# Fitting a minibinder to a CBM56 domain

A tyrosine on a strand of the target, a CBM56 domain-containing protein from *Reticulibacter mediterranei*, offers a binder an aromatic ring, a hydroxyl group and a backbone open to pairing.

Target sequence: MLVDYVRAYTSGGSGGTTPTPTPTSGGSCTGTFTQGVVSASSTSALPWFKPCGWTAGYVILHYITPNVSQQNVYMTYNSGNARWEYTVSNINAGQVLQYQFTYQQNGLQYDTGWYSWTHP

Starting binder, 89 residues: SEEIRKLIEALFARYAKRVVLDFPAVGDLGIIFRYKVEIDGKRLLIAINYKDGRFTLKEARVIGKASEEENKEAWRKAEELVEELNRLQ

In silico complex, binder last:
């Protein structure tokens, strides 16, 4: 579900096999956030959310796989990658991860659209 | 949990004309519940986190066009509800 917020979205790293390169914090992206998914193992995926030059109060991942109805989880900030991450298990080659973020920016909640990623 | 959700909704029902849970979300920070409620003719988005026996307010605002004053009042009303939740348990 999309919420009518400030309209300054940036498309970031896509759900393809290559995430947007992510240098050190504080400068490489020009919009609101980037996002993507990497393969965490042959049976898991790692969706990620990276604020562009701001700090999220929290980030929530909403996800659906062929094996589960929608799950809603707090993501964890990975300081080494300067991004929010969550490992989704039980997703095999050829299966599609559908995912959406809810993030808090400056005390306000925003929902992204839904993205899709196919496990290689 | 179901018990926590029932407590929040029971309290909201005393003040709100309509109460809708958008989602709970779980993790190391506890459980966050996002609600849309209608109070005093206004639709509010209220997000409440529960962790270690304590409710905390994460967001409260009027849905749609609203002045800064209207959103500040929404926050104050939500703070009172959260304080009451903490007293009820």
């Amino acid at each position: 579900m999309l919420v009518d917020y400030v309209r300054a979205y940036t498309s970031g790293g896509s759900g393809g096999t290559t995430p947007t390169p992510t240098p050190t914090s504080g400068g490489s992206c020009t919009g609101t956030f980037t996002q993507g998914v990497v393969s965490a193992s042959s049976t898991s995926a790692l969706p990620w959310f990276k604020p562009c030059g701001w700090t999220a109060g929290y980030v929530i991942l909403h996800y659906i796989t062929p094996n589960v109805s929608q799950q809603n989880v707090y993501m964890t900030y990975n300081s080494g990658n300067a991004r929010w991450e969550y490992t989704v298990s039980n997703i095999n080659a050829g299966q599609v991860l559908q995912y959406q973020f809810t993030y808090q920016q400056n005390g306000l909640q925003y929902d992204t659209g839904w993205y899709s990623w196919t496990h290689p | 949990s179901e018990e926590i959700r029932k407590l929040i909704e029971a309290l909201f029902a005393r003040y709100a004309k309509r109460v809708v849970l958008d989602f709970p979300a779980v993790g190391d920070l506890g459980i966050i519940f996002r609600y849309k409620v209608e109070i005093d003719g206004k639709r509010l988005l209220i997000a409440i986190n529960y962790k270690d026996g304590r409710f905390t307010l994460k967001e409260a605002r009027v849905i749609g066009k609203a002045s800064e004053e209207e959103n500040k009042e929404a926050w104050r009303k939500a703070e009172e509800l959260v304080e009451e939740l903490n007293r009820l348990q």

All structures and binding outcomes here are computed predictions, not laboratory measurements.

That tyrosine is target Y74, which pairs with the binder's first strand. Target residues are marked as such, and all others belong to the binder. Each candidate is compared with the parent sequence, the best design so far, and its substitutions carry forward only where stated.

## The face of the sheet and its edges

I32 rests against target Y58, I60 and Y74. R34 forms a salt bridge with target D111 and a hydrogen bond to target Q109, which A47 grazes. What do I32L, R34K and A47T do together?

Predicted binding is much weaker. K34 keeps the polar contacts and T47 makes only faint ones, but L32 loses target I60 and K58 leaves target Y58. Poorer packing may be responsible, though no substitution is isolated.

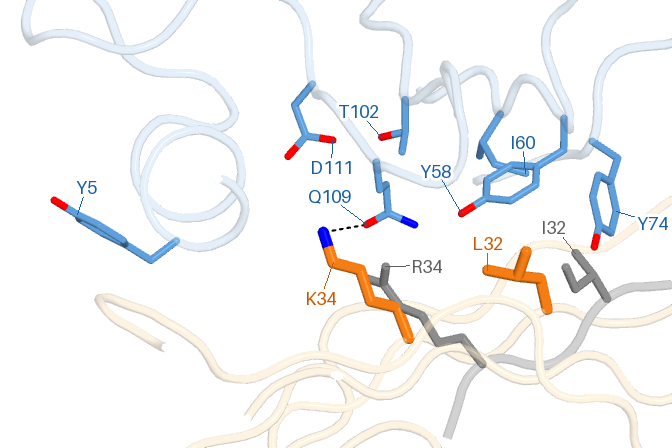
R34K and I32L near target Y58, I60, Y74, Q109 and D111, with old side chains gray, new ones orange and target residues blue. Throughout, dashed lines are the polar contacts of just the one model drawn; the text follows the consensus of the predictions, so the two can differ.

On the fourth strand, K58 lies against target Y58, and its backbone hydrogen-bonds to target Q104. How does K58L fare?

The calculation strongly disfavors it. Leucine still meets target Y58, but the hydrogen bond disappears and the binder shifts. Lysine may suit this spot because it can pack along a ring while leaving its charged tip in water.

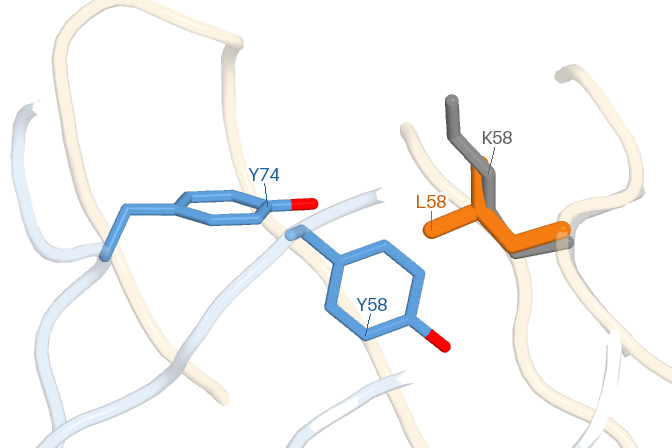
K58L beside target Y58 and Y74.

On the first strand, A25 nestles among target I60, N72 and V73. What follows from A25K?

The candidate is far less likely to bind, by the model, which cannot place it reliably. A space that suits a methyl group probably cannot hold a long, charged chain.

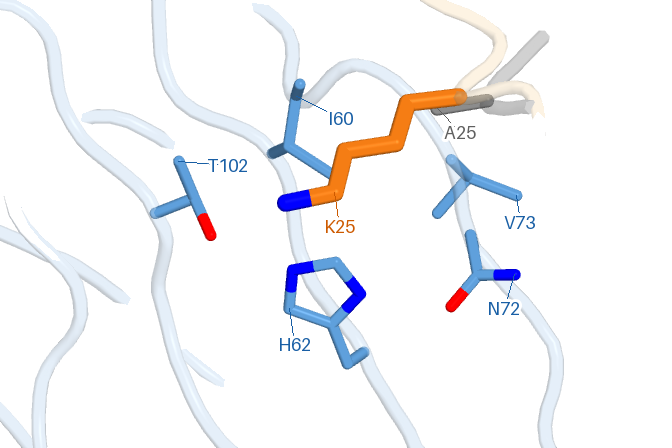
A25K overlaid on the parent's pose, near target I60, N72 and V73.

Loop residue L29 leans on target Y74. E59 contacts target L108 and Q109, hydrogen-bonding to the latter's backbone, while R61 brushes both and target Y5. What about L29H, E59H and R61I?

The modelled interaction gets much weaker, with no dependable arrangement. Disturbing the loop's packing or the fourth strand's contacts could explain this.

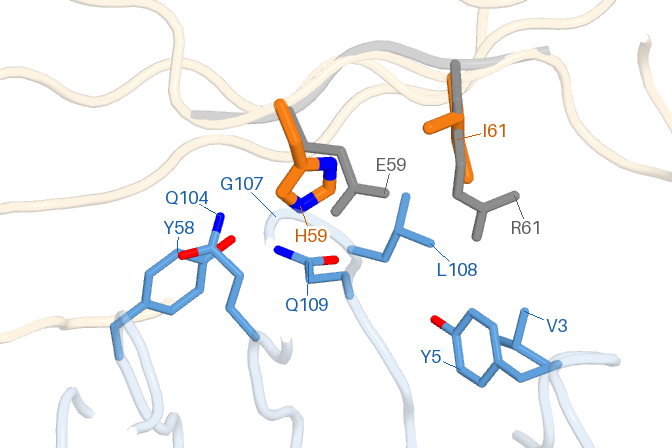
E59H and R61I overlaid on the parent's pose, near target Y5, L108 and Q109.

L29 and I32 share target Y74, while R34 engages target Q109 and D111. How do L29F, I32L and R34Y affect the complex?

They are predicted to destabilize it greatly, leaving its geometry uncertain. Tyrosine cannot replace arginine's salt bridge, although altered hydrophobic packing may also matter.

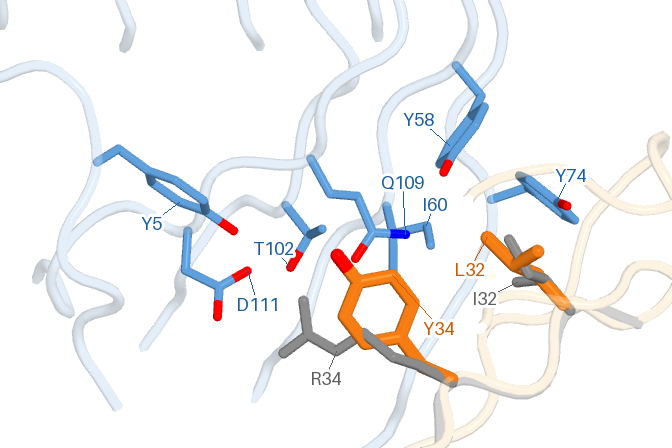
R34Y and I32L overlaid on the parent's pose, near target I60, Y74 and D111.

A25 sits against target I60, N72 and V73, K58 against target Y58, and R61 near target Y5. What happens with A25P, K58E and R61K?

Predicted binding is far weaker, and no clear binding mode emerges. Proline may distort the pairing strand, but the charge reversal at 58 is another possible cause.

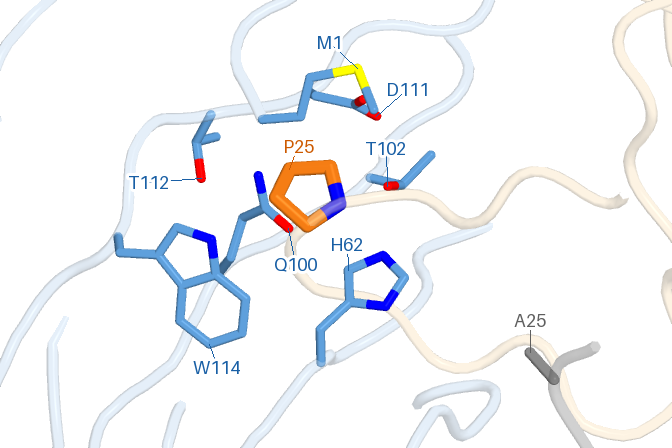
A25P overlaid on the parent's pose, with target H62, T102 and D111.

## The third strand and the loop

A47, on the third strand, only just reaches target Q109. What does A47S do?

It is predicted to stabilize the complex and joins the parent sequence. S47 hydrogen-bonds to target Q109, suggesting that a small hydroxyl gives the glutamine amide a partner without crowding it.

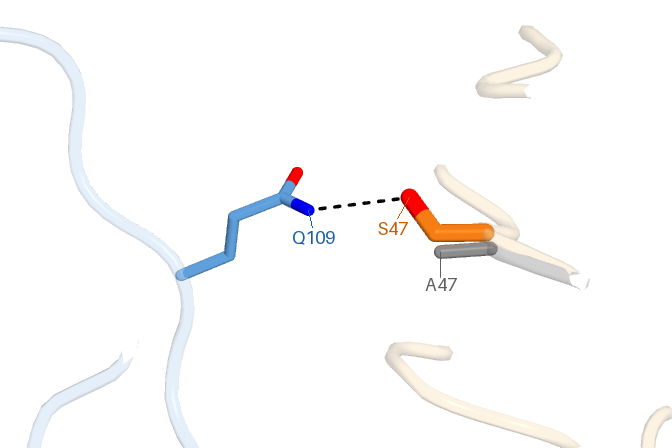
A47S beside target Q109.

In this parent, P24 grazes target N72, loop residue D28 grazes target T76, and N49 hydrogen-bonds to target Y74. How do P24I, D28N and N49D compare?

The modelled interaction gets weaker. I24 makes a backbone hydrogen bond to target N72, D49 keeps the bond to target Y74, and N28 has no lasting contact. These contacts do not explain the decline, though the new charge at 49 might carry a cost.

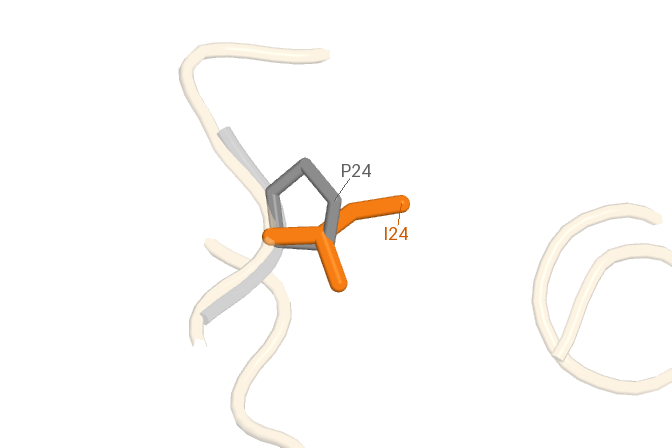
P24I, with the old binder overlaid on the new pose and no target residue close enough to draw.

A10 lies in the first helix, off the interface. I32 touches target Y58, I60 and Y74, and N49 bonds to the last of these. What comes of A10S, I32F and N49D?

Predicted binding is about the same. F32 and D49 keep their predecessors' partners, and S10 has none. The substitutions could each be neutral, or their effects could cancel.

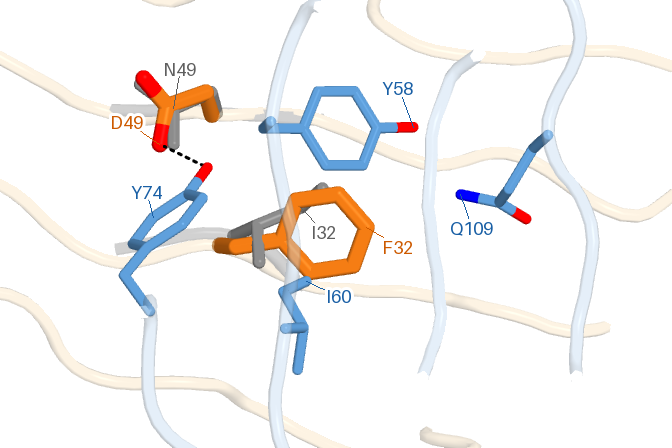
I32F and N49D near target Y58, I60 and Y74, with the old binder overlaid.

D28 has only a glancing contact with target T76. What does D28N do alone?

The calculation shows no real preference. N28 touches target T76 just as lightly, so the charge here seems unimportant.

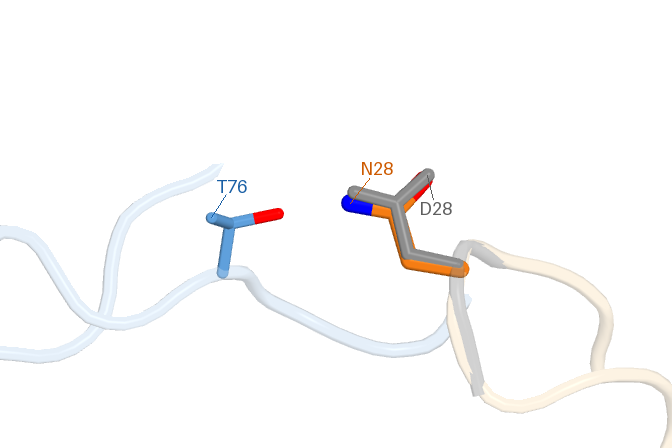
D28N beside target T76.

## The pairing strand and its neighbors

A25 fits against target I60, N72 and V73, I31 skims target Y74, and R34 holds target Q109 and D111. What is the effect of A25P, I31D and R34L?

This candidate is much less likely to bind, by the model, and its placement is unresolved. Proline lacks a backbone NH, aspartate adds charge beside a hydrophobic patch, and leucine cannot form a salt bridge. Any of these could contribute.

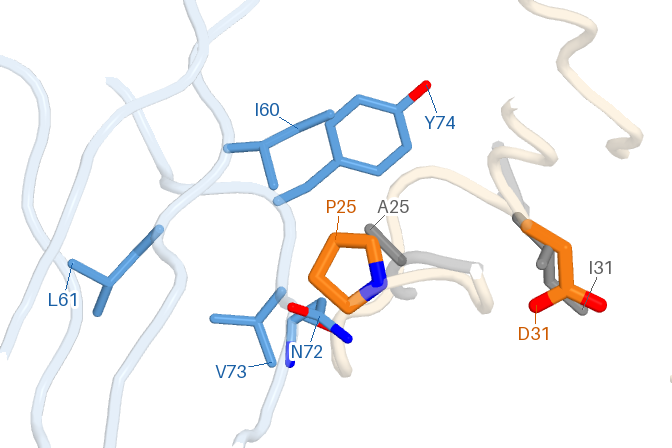
A25P and I31D overlaid on the parent's pose, near target I60, N72, V73 and Y74.

V26 pairs backbone to backbone with target N72 and Y74, N49 bonds to target Y74, and E59 rests on target Q109. What about V26M, N49L and E59T?

The set is strongly disfavored by the calculation. M26 and L49 lose those hydrogen bonds, A25 leaves target V73, and K58 leaves target Y58. New bonds from T59 to target Y58 and from R61 to the backbone of target Q109 apparently cannot compensate.

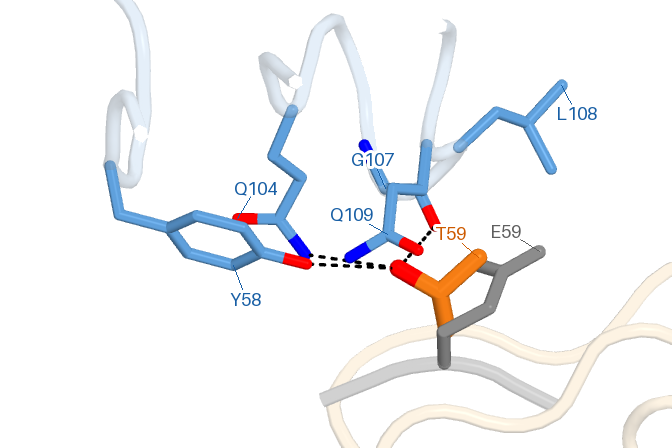
E59T among target Y58, L108 and Q109.

A25 tucks against target I60, N72 and V73, while L29 and, more faintly, I31 touch target Y74. How do A25Y, L29G and I31Q fare?

Predicted binding is much weaker, without a trustworthy structure. Tyrosine may overfill the space at 25, and glycine removes the loop's packing side chain, but their effects cannot be separated from that of I31Q.

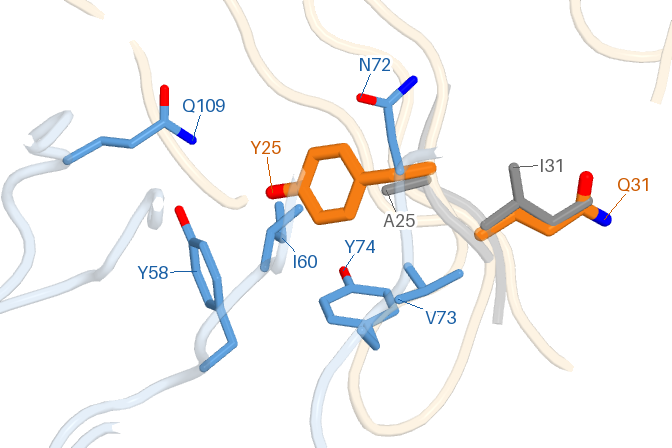
A25Y and I31Q overlaid on the parent's pose, near target I60, V73 and Y74.

S47 hydrogen-bonds to target Q109. What follows from S47D?

The modelled interaction gets far weaker. D47 still bonds to target Q109, but the binder moves. L29 gains target Y58, while F23 loses target I60, V26 its bond to target N72, and K58 its bond to target Q104. Accommodating a larger, charged group probably costs these distant contacts.

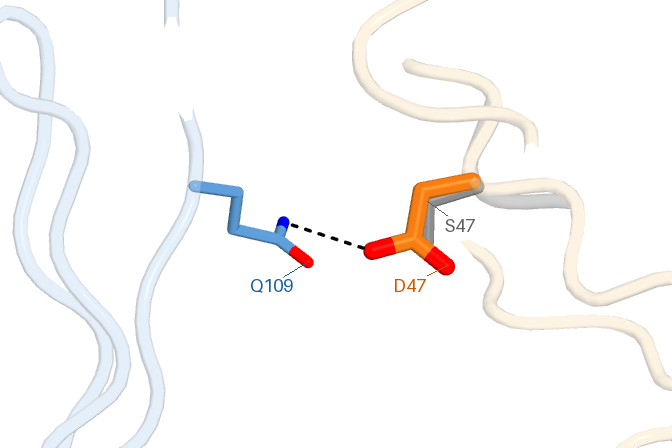
S47D beside target Q109, with the old binder overlaid.

F23 covers target I60, H62 and N72, L29 meets target Y74, and R61 brushes target Q109. What happens with F23Y, L29Q and R61M?

They are predicted to destabilize the complex severely, and no reliable contacts can be read. Added polarity at the packing positions 23 and 29 is a plausible cause.

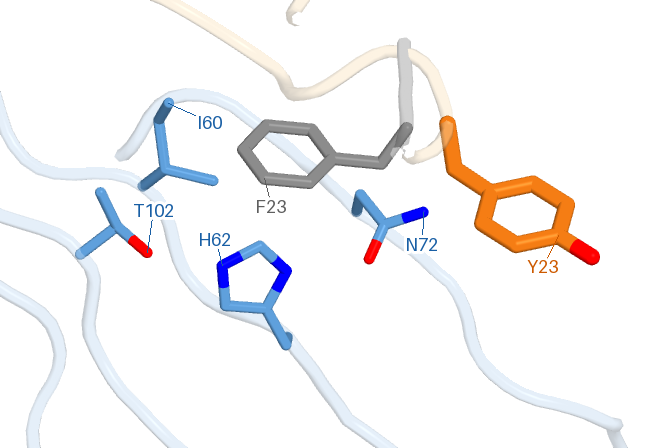
F23Y overlaid on the parent's pose, near target I60, H62 and N72.

## The hydrophobic patch and the helices

The binder's R5, in the first helix, has no lasting target contact. P24 grazes target N72, and I32 lies on target Y58, I60 and Y74. What do R5K, P24I and I32F do?

Predicted binding is stronger, and all three enter the parent sequence. K5 stays off the interface, the I24 backbone bonds to target N72, and F32 meets the same patch as before. A broader ring and a residue better suited to strands may both help. Neither is isolated, and each appeared earlier alongside N49D without a net gain.

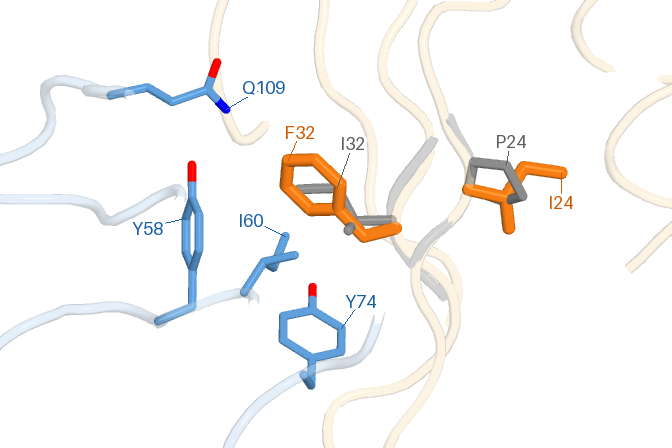
I32F and P24I with target Y58, I60 and Y74, and the old binder overlaid.

F23 contacts target I60, H62 and N72, L45 rests on target Y5, and E68 in the second helix has no regular target partner. What about F23N, L45I and E68R?

The calculation heavily disfavors this candidate and finds no convincing placement. Losing the ring at 23 is a likely reason, though the other substitutions may contribute.

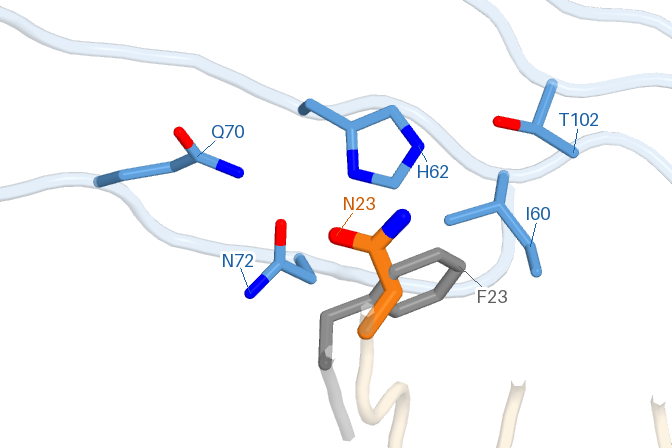
F23N near target I60, H62 and N72.

E68 makes no persistent contact with the target. How does E68Y fare alone?

Predicted binding is essentially unchanged. Y68 settles against target Y9 and the binder shifts, so an added contact need not bring a net benefit.

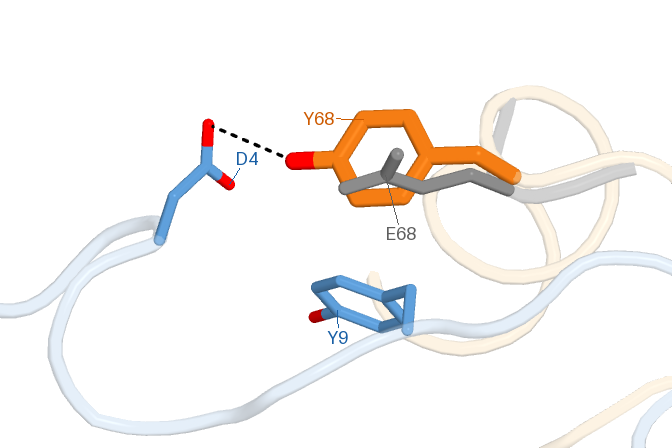
E68Y near target D4 and Y9, with the old binder overlaid.

A25 touches target I60, N72 and V73, L29 touches target Y74, and the binder's helical A74 is off the interface. What comes of A25N, L29D and A74L?

The candidate is far less likely to bind, by the model, and its position is uncertain. Polar groups at 25 and 29 may fit poorly against nonpolar surfaces, while L74 could disturb the binder's own fold.

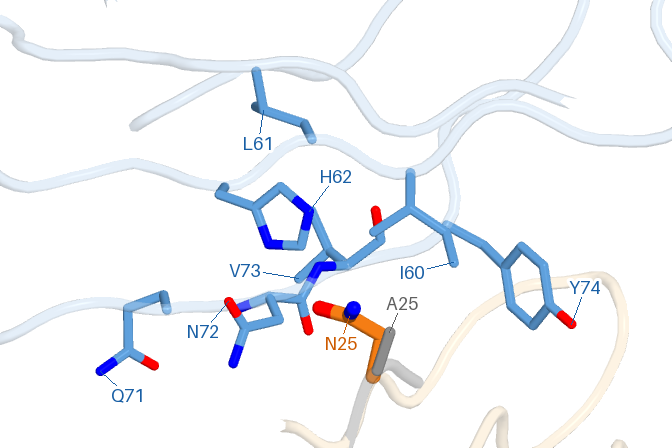
A25N overlaid on the parent's pose, near target I60, N72 and V73.

## The whole interface

The best design carries R5K, P24I, I32F and A47S. Its predicted binding is much stronger than the starting binder's, and its interface is modelled with confidence.

Final sequence: SEEIKKLIEALFARYAKRVVLDFIAVGDLGIFFRYKVEIDGKRLLISINYKDGRFTLKEARVIGKASEEENKEAWRKAEELVEELNRLQ

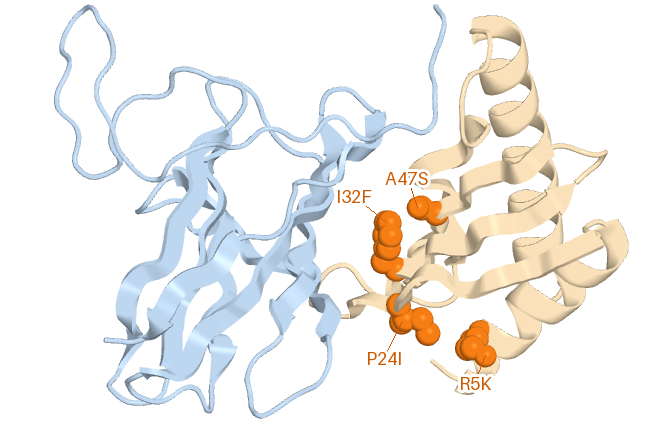
The final complex, with the target pale blue, the binder pale orange and side chains that differ from the start as orange spheres.

The predictions favor a binder whose first strand hydrogen-bonds to target N72 and Y74 through the backbone at 24 and 26, with a small alanine at 25. Hydrophobic F23, L29 and F32 cover the surface formed by target Y58, I60, H62 and Y74. On the polar side, they favor a small neutral hydroxyl at 47 for target Q109 and lysine over leucine at 58. R34 pairs with target D111 and N49 with target Y74, though neither is tested alone.

The clearest substitutions to avoid are lysine at 25, aspartate at 47 and leucine at 58. Combined substitutions also argue, less directly, against proline or bulk at 25, polar residues at 23 and 29, and replacing V26 or R34.